# An antibody Fv against a Bacillaceae UPF0223 family protein

Target sequence: MSDQVYFPISQNWSTEEVIDVVQFFEVVHQAYMKGASREEIMSAYRAFQQVVPSKSEEKQHFKEYEKQSGEIPFYVVRNAKQAKAGAIIRMN

Starting Fv, with each chain numbered sequentially: VH: QVQLKQSGPGLVQPGGSLSITCTVSGFSLTGGFVHWVRQSPGKGLEWLGVIMTVGIKQYNTPFTSRLSINKDNSKSQVFFKMNSLQSNDTAIYYCARYDQRNGSLFVYWGQGTLVTVSA VL: DIQMTQSPVILSVSPGERVSFSCRASQSVGSYLHWYQQRTNGSPRLLIKYASTLESGIPSRFSGSGSGTDFTLSINSVESEDIADYYCQQSYKIALTFGAGTKLELK

In silico complex, binder last:
Amino acid sequence: MSDQVYFPISQNWSTEEVIDVVQFFEVVHQAYMKGASREEIMSAYRAFQQVVPSKSEEKQHFKEYEKQSGEIPFYVVRNAKQAKAGAIIRMN
Amino acid sequence: QVQLKQSGPGLVQPGGSLSITCTVSGFSLTGGFVHWVRQSPGKGLEWLGVIMTVGIKQYNTPFTSRLSINKDNSKSQVFFKMNSLQSNDTAIYYCARYDQRNGSLFVYWGQGTLVTVSA
Amino acid sequence: DIQMTQSPVILSVSPGERVSFSCRASQSVGSYLHWYQQRTNGSPRLLIKYASTLESGIPSRFSGSGSGTDFTLSINSVESEDIADYYCQQSYKIALTFGAGTKLELK
Repeated sequence: MSDQVYFPISQNWSTEEVIDVVQFFEVVHQAYMKGASREEIMSAYRAFQQVVPSKSEEKQHFKEYEKQSGEIPFYVVRNAKQAKAGAIIRMN
Repeated sequence: QVQLKQSGPGLVQPGGSLSITCTVSGFSLTGGFVHWVRQSPGKGLEWLGVIMTVGIKQYNTPFTSRLSINKDNSKSQVFFKMNSLQSNDTAIYYCARYDQRNGSLFVYWGQGTLVTVSA
Repeated sequence: DIQMTQSPVILSVSPGERVSFSCRASQSVGSYLHWYQQRTNGSPRLLIKYASTLESGIPSRFSGSGSGTDFTLSINSVESEDIADYYCQQSYKIALTFGAGTKLELK
């Protein structure tokens, strides 16, 4: 059973932008479950950054996701940045 | 074959609560979004909210204080609950699958649940 | 929210005539505009996706055009089975919004 996460959507995101944001958090969740490749994480993070270019806004969204899920997007991205090509990132 | 089947009647007293279960088959709730739309004589077709793959939710602004959408992936069920119903909430309530990536928005709809808020 | 305005409210036509339905968005939705048919007692049925792409299984007499704010659904030669309400819907931004509909009826 997945925990449901209420995530405040920014007021002017297009539906494509919403999907990019959601896909990033899907990849974060996968890193906590079965693992996600470095390339999947970095690709999803870059798409997220196009929607949320401000670091202060990124931190707010990461904090809200962590509060509701217990998963920490910052560590997932950090571990992917530090990993070699092809690595699988597993947070558990 | 994708199908969405909705529970439920029907009659709610003013101030009461509505619960509808949408049971899906032919796709996984971990891989797809389910939306809720209602249709009323006064406001026509009105989007209410969505539950997404990791359980991320969005509600239409007027409903955020009284709407709750949840799901159970293992039972293939989506649960719609709305509180504090009034007469202008009388409508047919639909669950529908949404597939932006395939370009087929709301191809699959539940049969609808008529909800009447008694006078 | 993006308001979707449909006109006319009612179209009355004879079988075999060409008809057009208008939908206008309060701001640009690009091509993220879709058309639905709803027959009495039925759920909405997707006809046209992304302004101009015919959904699988929909008769070729249906077509769509437009982009940005102004969109048109056309039926080349109306058949009796086409008697229904027709709705446009934008998927560019949440909240998703629908037009109020146009009723197609026979004279």

All structures and binding effects here are computed rather than measured, and they may be mistaken.

## The heavy-chain loops

Step 1 pairs heavy-chain tyrosine 59 to arginine with heavy-chain arginine 101 to leucine. Tyr59 rests against target Tyr6, while Arg101 has no stable contact. The pair underperforms the starting design in silico. The variant cannot be placed reliably on the target, so the effects of the two replacements stay unresolved.

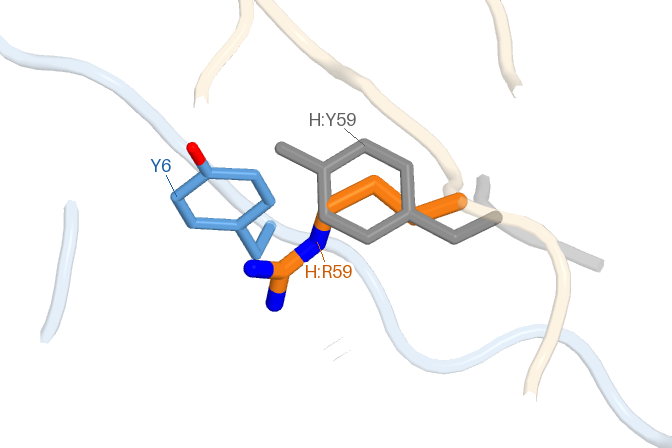
Heavy-chain tyrosine 59 to arginine beside target Tyr6, with the old side chain gray, the new one orange and target residues blue. Only one of the repeated predictions is pictured each time, with dashes for its possible hydrogen bonds; the text goes by what most predictions agree on, which may be fewer bonds.

Step 2 changes heavy-chain asparagine 102 to aspartate, at a CDR-H3 position with no lasting hold on the target. This is predicted to improve binding, and the variant becomes the parent for subsequent steps. Asp102 makes no steady contact either, but heavy-chain Arg101 now lies against target Ile19, and heavy-chain Asn70 against target Gln4. The benefit may be indirect, perhaps through a rearranged loop.

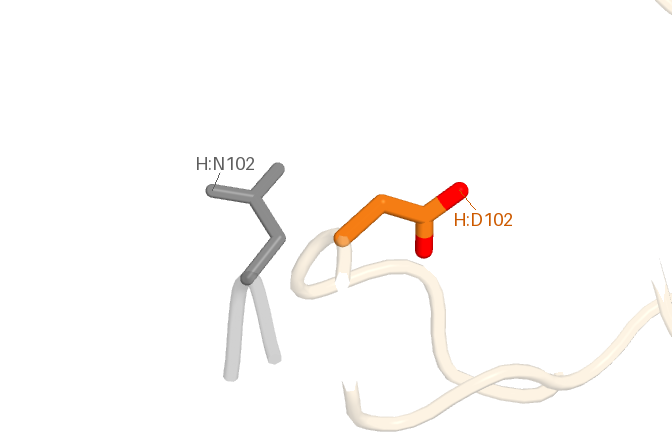
Heavy-chain asparagine 102 to aspartate, with no target residue near enough to draw.

Step 3 takes heavy-chain glycine 31 to tyrosine in CDR-H1, where the glycine does not consistently touch the target. The variant falls far behind the parent in the prediction. No dependable complex emerges, and the contacts offer no explanation, though the loop might need glycine's small size or flexibility.

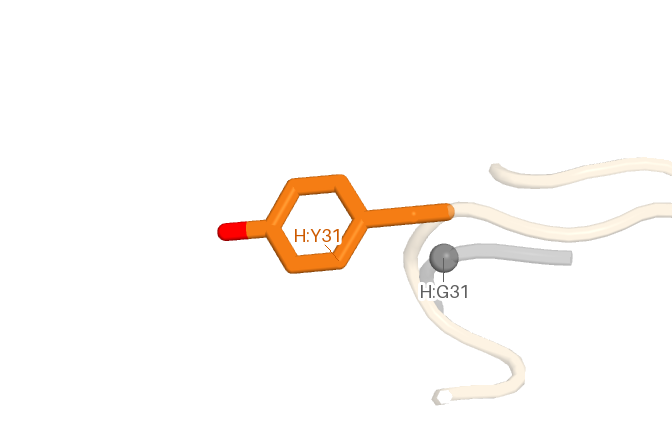
Heavy-chain glycine 31 to tyrosine, with no target residue within drawing range.

## CDR-L3 and the heavy-chain contacts

In step 4, the replacement is light-chain serine 91 to asparagine. Ser91 hydrogen-bonds through its backbone to target Thr15. Predicted binding is severely impaired, and the binding arrangement becomes uncertain. Asparagine could form the same backbone bond, so its longer side chain may fit the loop poorly.

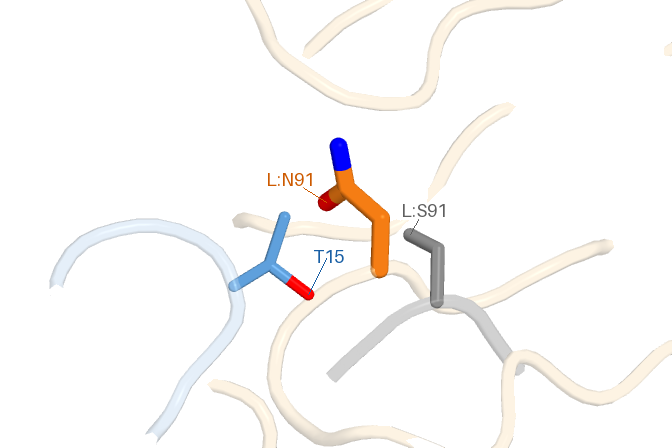
Light-chain serine 91 to asparagine beside target Thr15.

Step 5 combines heavy-chain phenylalanine 33 to leucine with heavy-chain isoleucine 56 to valine. Phe33 grazes target Ile19 and Val22, and Ile56 sits against target Val5, Phe7, Val22 and Phe25. Together they underperform badly in silico, leaving no trustworthy pose. Both side chains shrink, which plausibly leaves this hydrophobic surface less well covered.

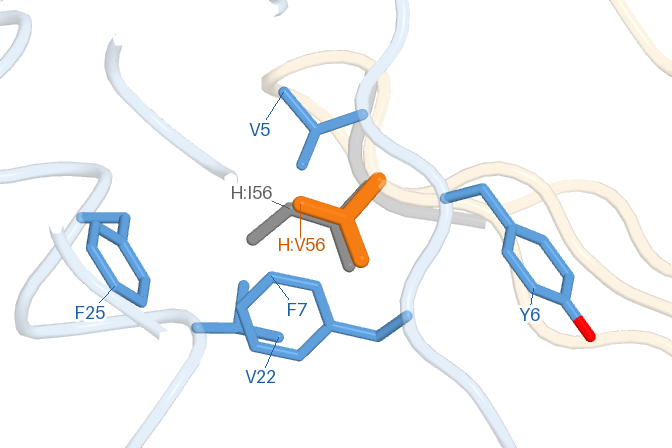
Heavy-chain isoleucine 56 to valine, overlaid on the parent's pose, with target Val5, Tyr6, Phe7, Val22 and Phe25.

Step 6 tries heavy-chain isoleucine 56 to tryptophan with light-chain lysine 93 to valine. Ile56 occupies the same hydrophobic patch, and Lys93 skims the target from Gln11 to Thr15. The prediction puts this variant far behind, and its placement is unresolved. Tryptophan may be too bulky for the patch, but losing the lysine could also matter.

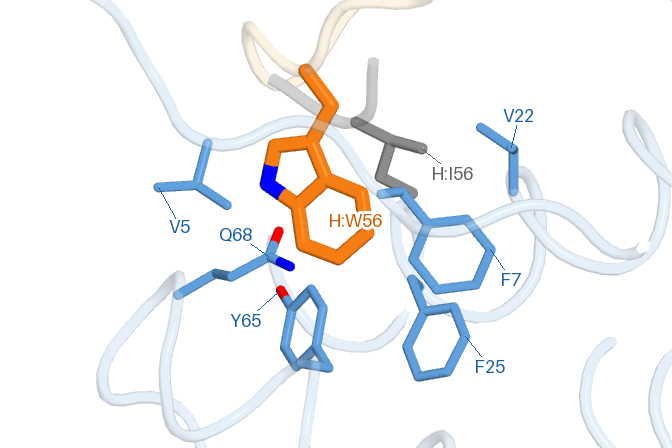
Heavy-chain isoleucine 56 to tryptophan among target Val5, Phe7, Val22, Phe25, Tyr65 and Gln68.

Step 7 joins heavy-chain tyrosine 59 to alanine with light-chain serine 91 to proline. In this parent, Tyr59 only brushes target Tyr6, and Ser91 holds its backbone bond to target Thr15. The combination is predicted to impair binding. Pro91 keeps that bond, while Ala59 has no stable contact. Elsewhere in the heavy chain, Lys57 gains a hydrogen bond to target Gln4 and Tyr98 meets target Ile19, but Val54, Gln100 and Arg101 let go of target His29, Thr15 and Ile19, respectively. The exchange seems unfavorable, though neither replacement can be singled out.

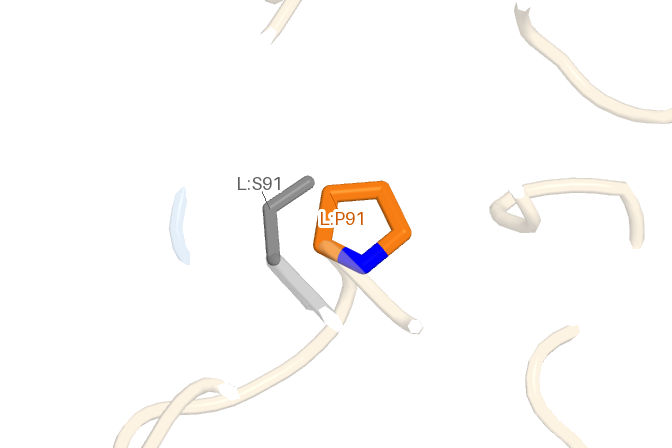
Light-chain serine 91 to proline, with no target residue close enough to show.

## CDR-H2 and CDR-H3 along the target helix

Step 8 makes two heavy-chain replacements, threonine 53 to serine and arginine 101 to glycine. Thr53 hydrogen-bonds to target Glu26. Arg101 forms a salt bridge with that glutamate and lies along target Ile19 and Gln23. The variant comes out far behind, without a credible docked structure. Both replacements affect partners of Glu26, and glycine removes the salt bridge outright, which may contribute.

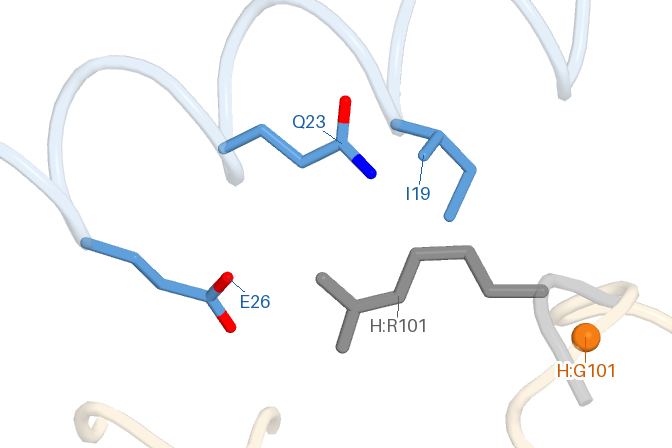
Heavy-chain arginine 101 to glycine, overlaid on the parent's pose, with target Ile19, Gln23 and Glu26.

Step 9 brings heavy-chain lysine 57 to glutamate together with heavy-chain tyrosine 59 to isoleucine. Lys57 shares a backbone hydrogen bond with target Val5 and leans on target Tyr6, which Tyr59 touches lightly. A large loss of binding is predicted, and no reliable pose remains. Reversing a charge near an acidic target may hurt, although the tyrosine replacement clouds that reading.

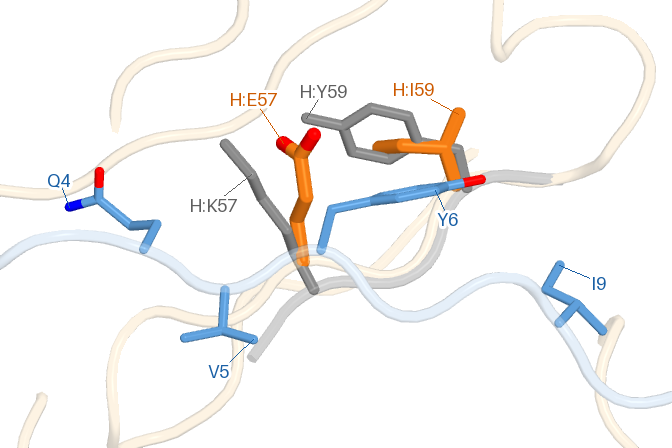
Heavy-chain lysine 57 to glutamate and tyrosine 59 to isoleucine, overlaid on the parent's pose, with target Gln4, Val5, Tyr6 and Ile9.

Step 10 changes only heavy-chain arginine 101 to methionine, at the position contacting target Ile19, Gln23 and Glu26. It strongly underperforms in silico, and the complex is poorly defined. Methionine offers a long chain for packing but no charge, suggesting that this parent depends on arginine's positive tip.

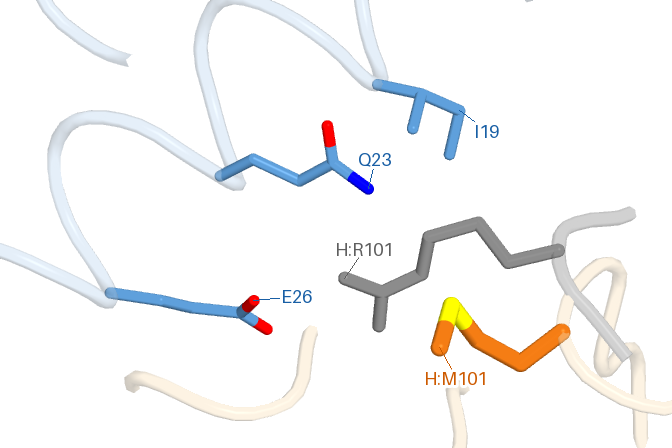
Heavy-chain arginine 101 to methionine, overlaid on the parent's pose, with target Ile19, Gln23 and Glu26.

Step 11 couples heavy-chain threonine 53 to serine with heavy-chain glycine 55 to tyrosine. Thr53 bonds to target Glu26, and Gly55 makes a backbone-to-backbone hydrogen bond with target Val5. The pair outperforms the parent in silico and takes its place. The pose shifts, with Tyr55 settling against target His29, Tyr65, Gln68 and Ser69, and Ser53 just reaching Glu26. Heavy-chain Gln100 gains a hydrogen bond to target Glu16, and Arg101 now salt-bridges to that residue and bonds to its backbone. The new aromatic packing and polar links may outweigh contacts lost by heavy-chain Val54 and Ile56.

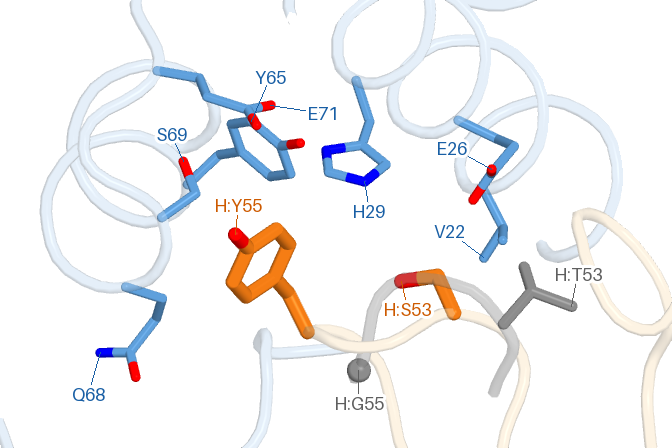
Heavy-chain glycine 55 to tyrosine and threonine 53 to serine, with target Val22, Glu26, His29, Tyr65, Gln68, Ser69 and Glu71.

Step 12 turns heavy-chain glutamine 100 to glutamate. Gln100 hydrogen-bonds to target Thr15 and Glu16. The replacement comes out behind in the prediction. Glu100 puts a negative charge beside Glu16, heavy-chain Arg101 loses its links to that residue, and light-chain Tyr92 loses a backbone bond to Thr15. Repulsion is the likely cause, since glutamate also lacks the amide that can donate a hydrogen bond.

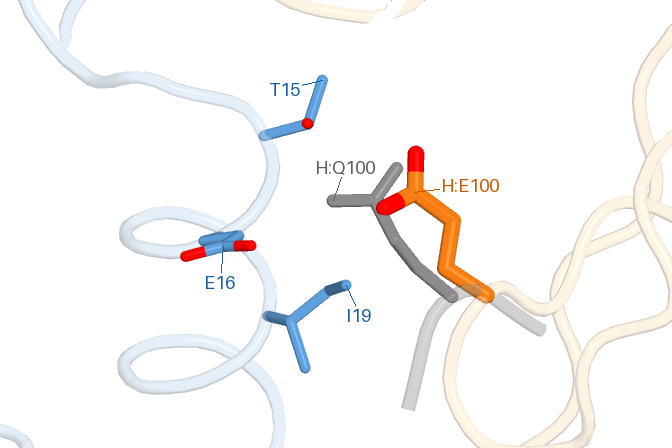
Heavy-chain glutamine 100 to glutamate beside target Thr15, Glu16 and Ile19.

## The rim and the hydrophobic patches

Step 13 introduces heavy-chain glutamine 58 to glutamate and heavy-chain phenylalanine 106 to glutamate. Gln58 grazes target Tyr6 and Ile9, and Phe106 has no regular contact. The prediction puts the pair ahead, making it the new parent. Glu58 only skims target Val5 and Ile9, and Glu106 stays out of steady contact. Light-chain Lys93 gains hydrogen bonds to the backbone of target Gln11 and Asn12. However, several heavy-chain contacts lapse and heavy-chain Asp102 approaches the like-charged target Glu16, so the contacts do not clearly explain the gain.

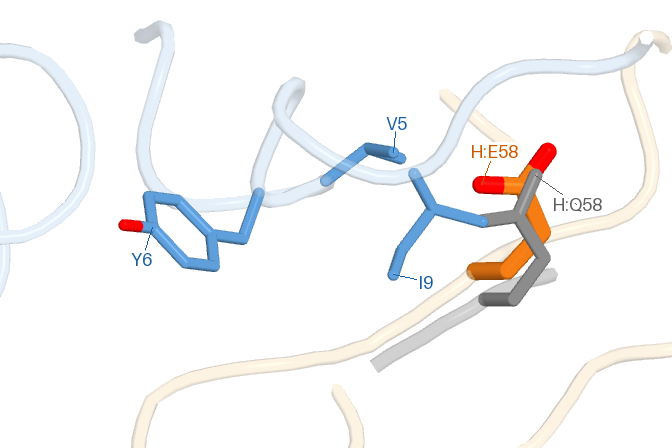
Heavy-chain glutamine 58 to glutamate near target Val5, Tyr6 and Ile9.

Step 14 switches heavy-chain tyrosine 55 to glutamate. The ring currently rests on target Tyr65 and Ser69. This is predicted to impair binding sharply. Glu55 merely brushes target Asp3, and heavy-chain Ile56 leaves target Phe25, although heavy-chain Met52 and Val54 regain some packing. A charged side chain apparently cannot stand in for the broad aromatic surface.

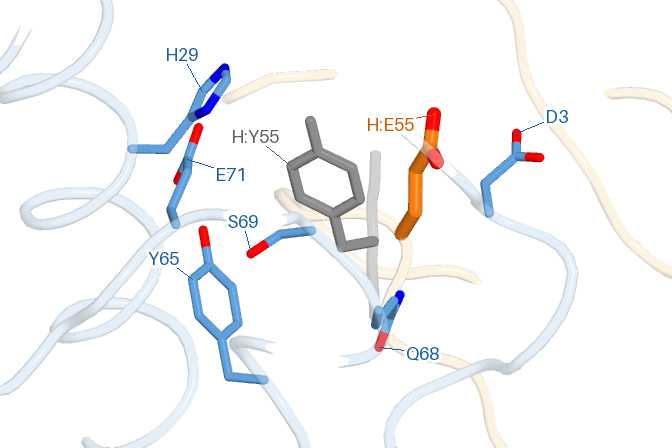
Heavy-chain tyrosine 55 to glutamate, with target Asp3, His29, Tyr65, Gln68, Ser69 and Glu71.

Step 15 combines heavy-chain phenylalanine 33 to valine with heavy-chain isoleucine 56 to leucine. Phe33 covers target Ile19 and Val22, and Ile56 meets target Ile9, Val22 and Phe25. The variant underperforms by a wide margin in silico. Val33 has no steady contact, and Leu56 keeps Val22 but trades Ile9 and Phe25 for target Phe7. Reach and shape probably matter here as well as hydrophobicity.

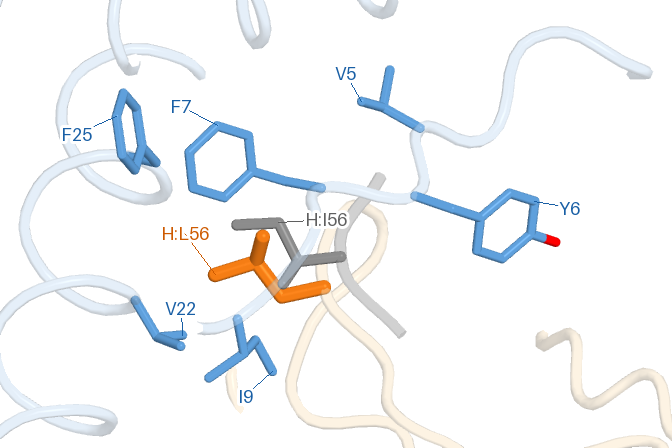
Heavy-chain isoleucine 56 to leucine among target Val5, Tyr6, Phe7, Ile9, Val22 and Phe25.

Step 16 makes the single replacement heavy-chain phenylalanine 33 to asparagine, at the ring covering target Ile19 and Val22. It lands far behind the parent in the prediction. Asn33 makes no lasting contact, heavy-chain Tyr55 leaves target Tyr65, and light-chain Lys93 loses its bonds to target Gln11 and Asn12. A small polar residue seems ill suited to these aliphatic side chains.

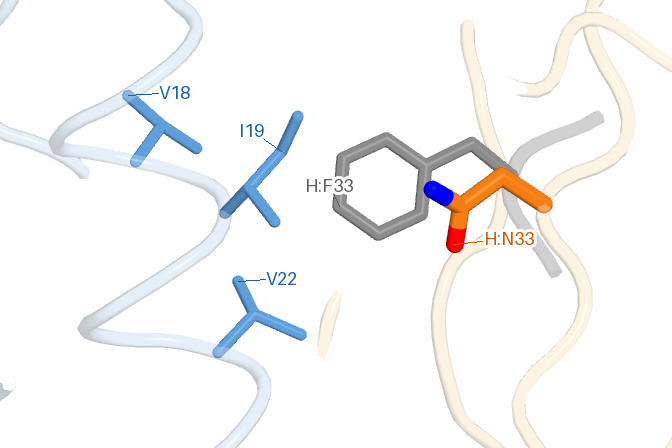
Heavy-chain phenylalanine 33 to asparagine near target Val18, Ile19 and Val22.

## The whole interface

The best design is the parent from step 13, which far outperforms the start in silico and has a confidently modelled interface. Its replacements, all heavy-chain, are threonine 53 to serine, glycine 55 to tyrosine, glutamine 58 to glutamate, asparagine 102 to aspartate and phenylalanine 106 to glutamate.

Final sequence: VH: QVQLKQSGPGLVQPGGSLSITCTVSGFSLTGGFVHWVRQSPGKGLEWLGVIMSVYIKEYNTPFTSRLSINKDNSKSQVFFKMNSLQSNDTAIYYCARYDQRDGSLEVYWGQGTLVTVSA VL: DIQMTQSPVILSVSPGERVSFSCRASQSVGSYLHWYQQRTNGSPRLLIKYASTLESGIPSRFSGSGSGTDFTLSINSVESEDIADYYCQQSYKIALTFGAGTKLELK

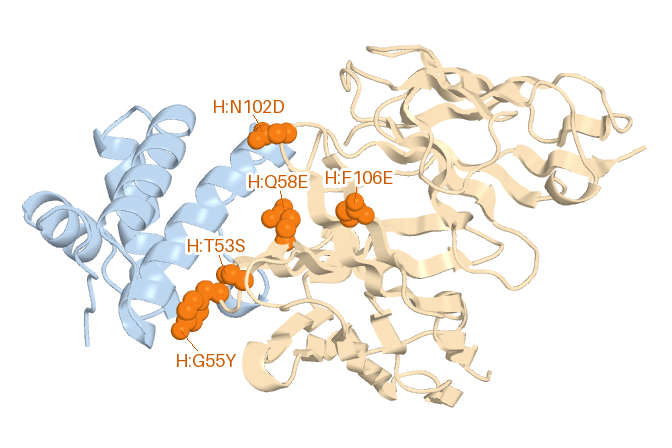
The final complex, with the target pale blue, the binder pale orange and side chains that differ from the start as orange spheres.

The predictions favor well-fitted hydrophobic cover for target Ile9, Ile19, Val22 and Phe25, supplied by heavy-chain Phe33, Met52 and Ile56. They also favor an aromatic ring at heavy-chain position 55 against target Tyr65 and Ser69. Every variant altering Phe33 or Ile56 falls far behind, though Ile56 is never changed alone.

On the polar side, the favored design keeps a neutral hydrogen-bond donor at heavy-chain position 100 for target Glu16. It retains heavy-chain Arg101, which matters in an earlier parent but lacks a steady contact in the final model. Light-chain residues 91 to 94 hold target Thr15 through their backbone, with Lys93 reaching the backbone of target Gln11 and Asn12, and Ile94 covering target Val18.

The predictions argue against tyrosine at heavy-chain position 31, asparagine at light-chain position 91, and glutamate at heavy-chain positions 55 or 100. Acidic residues are accepted at heavy-chain positions 58, 102 and 106, where they displace no close contact with the target.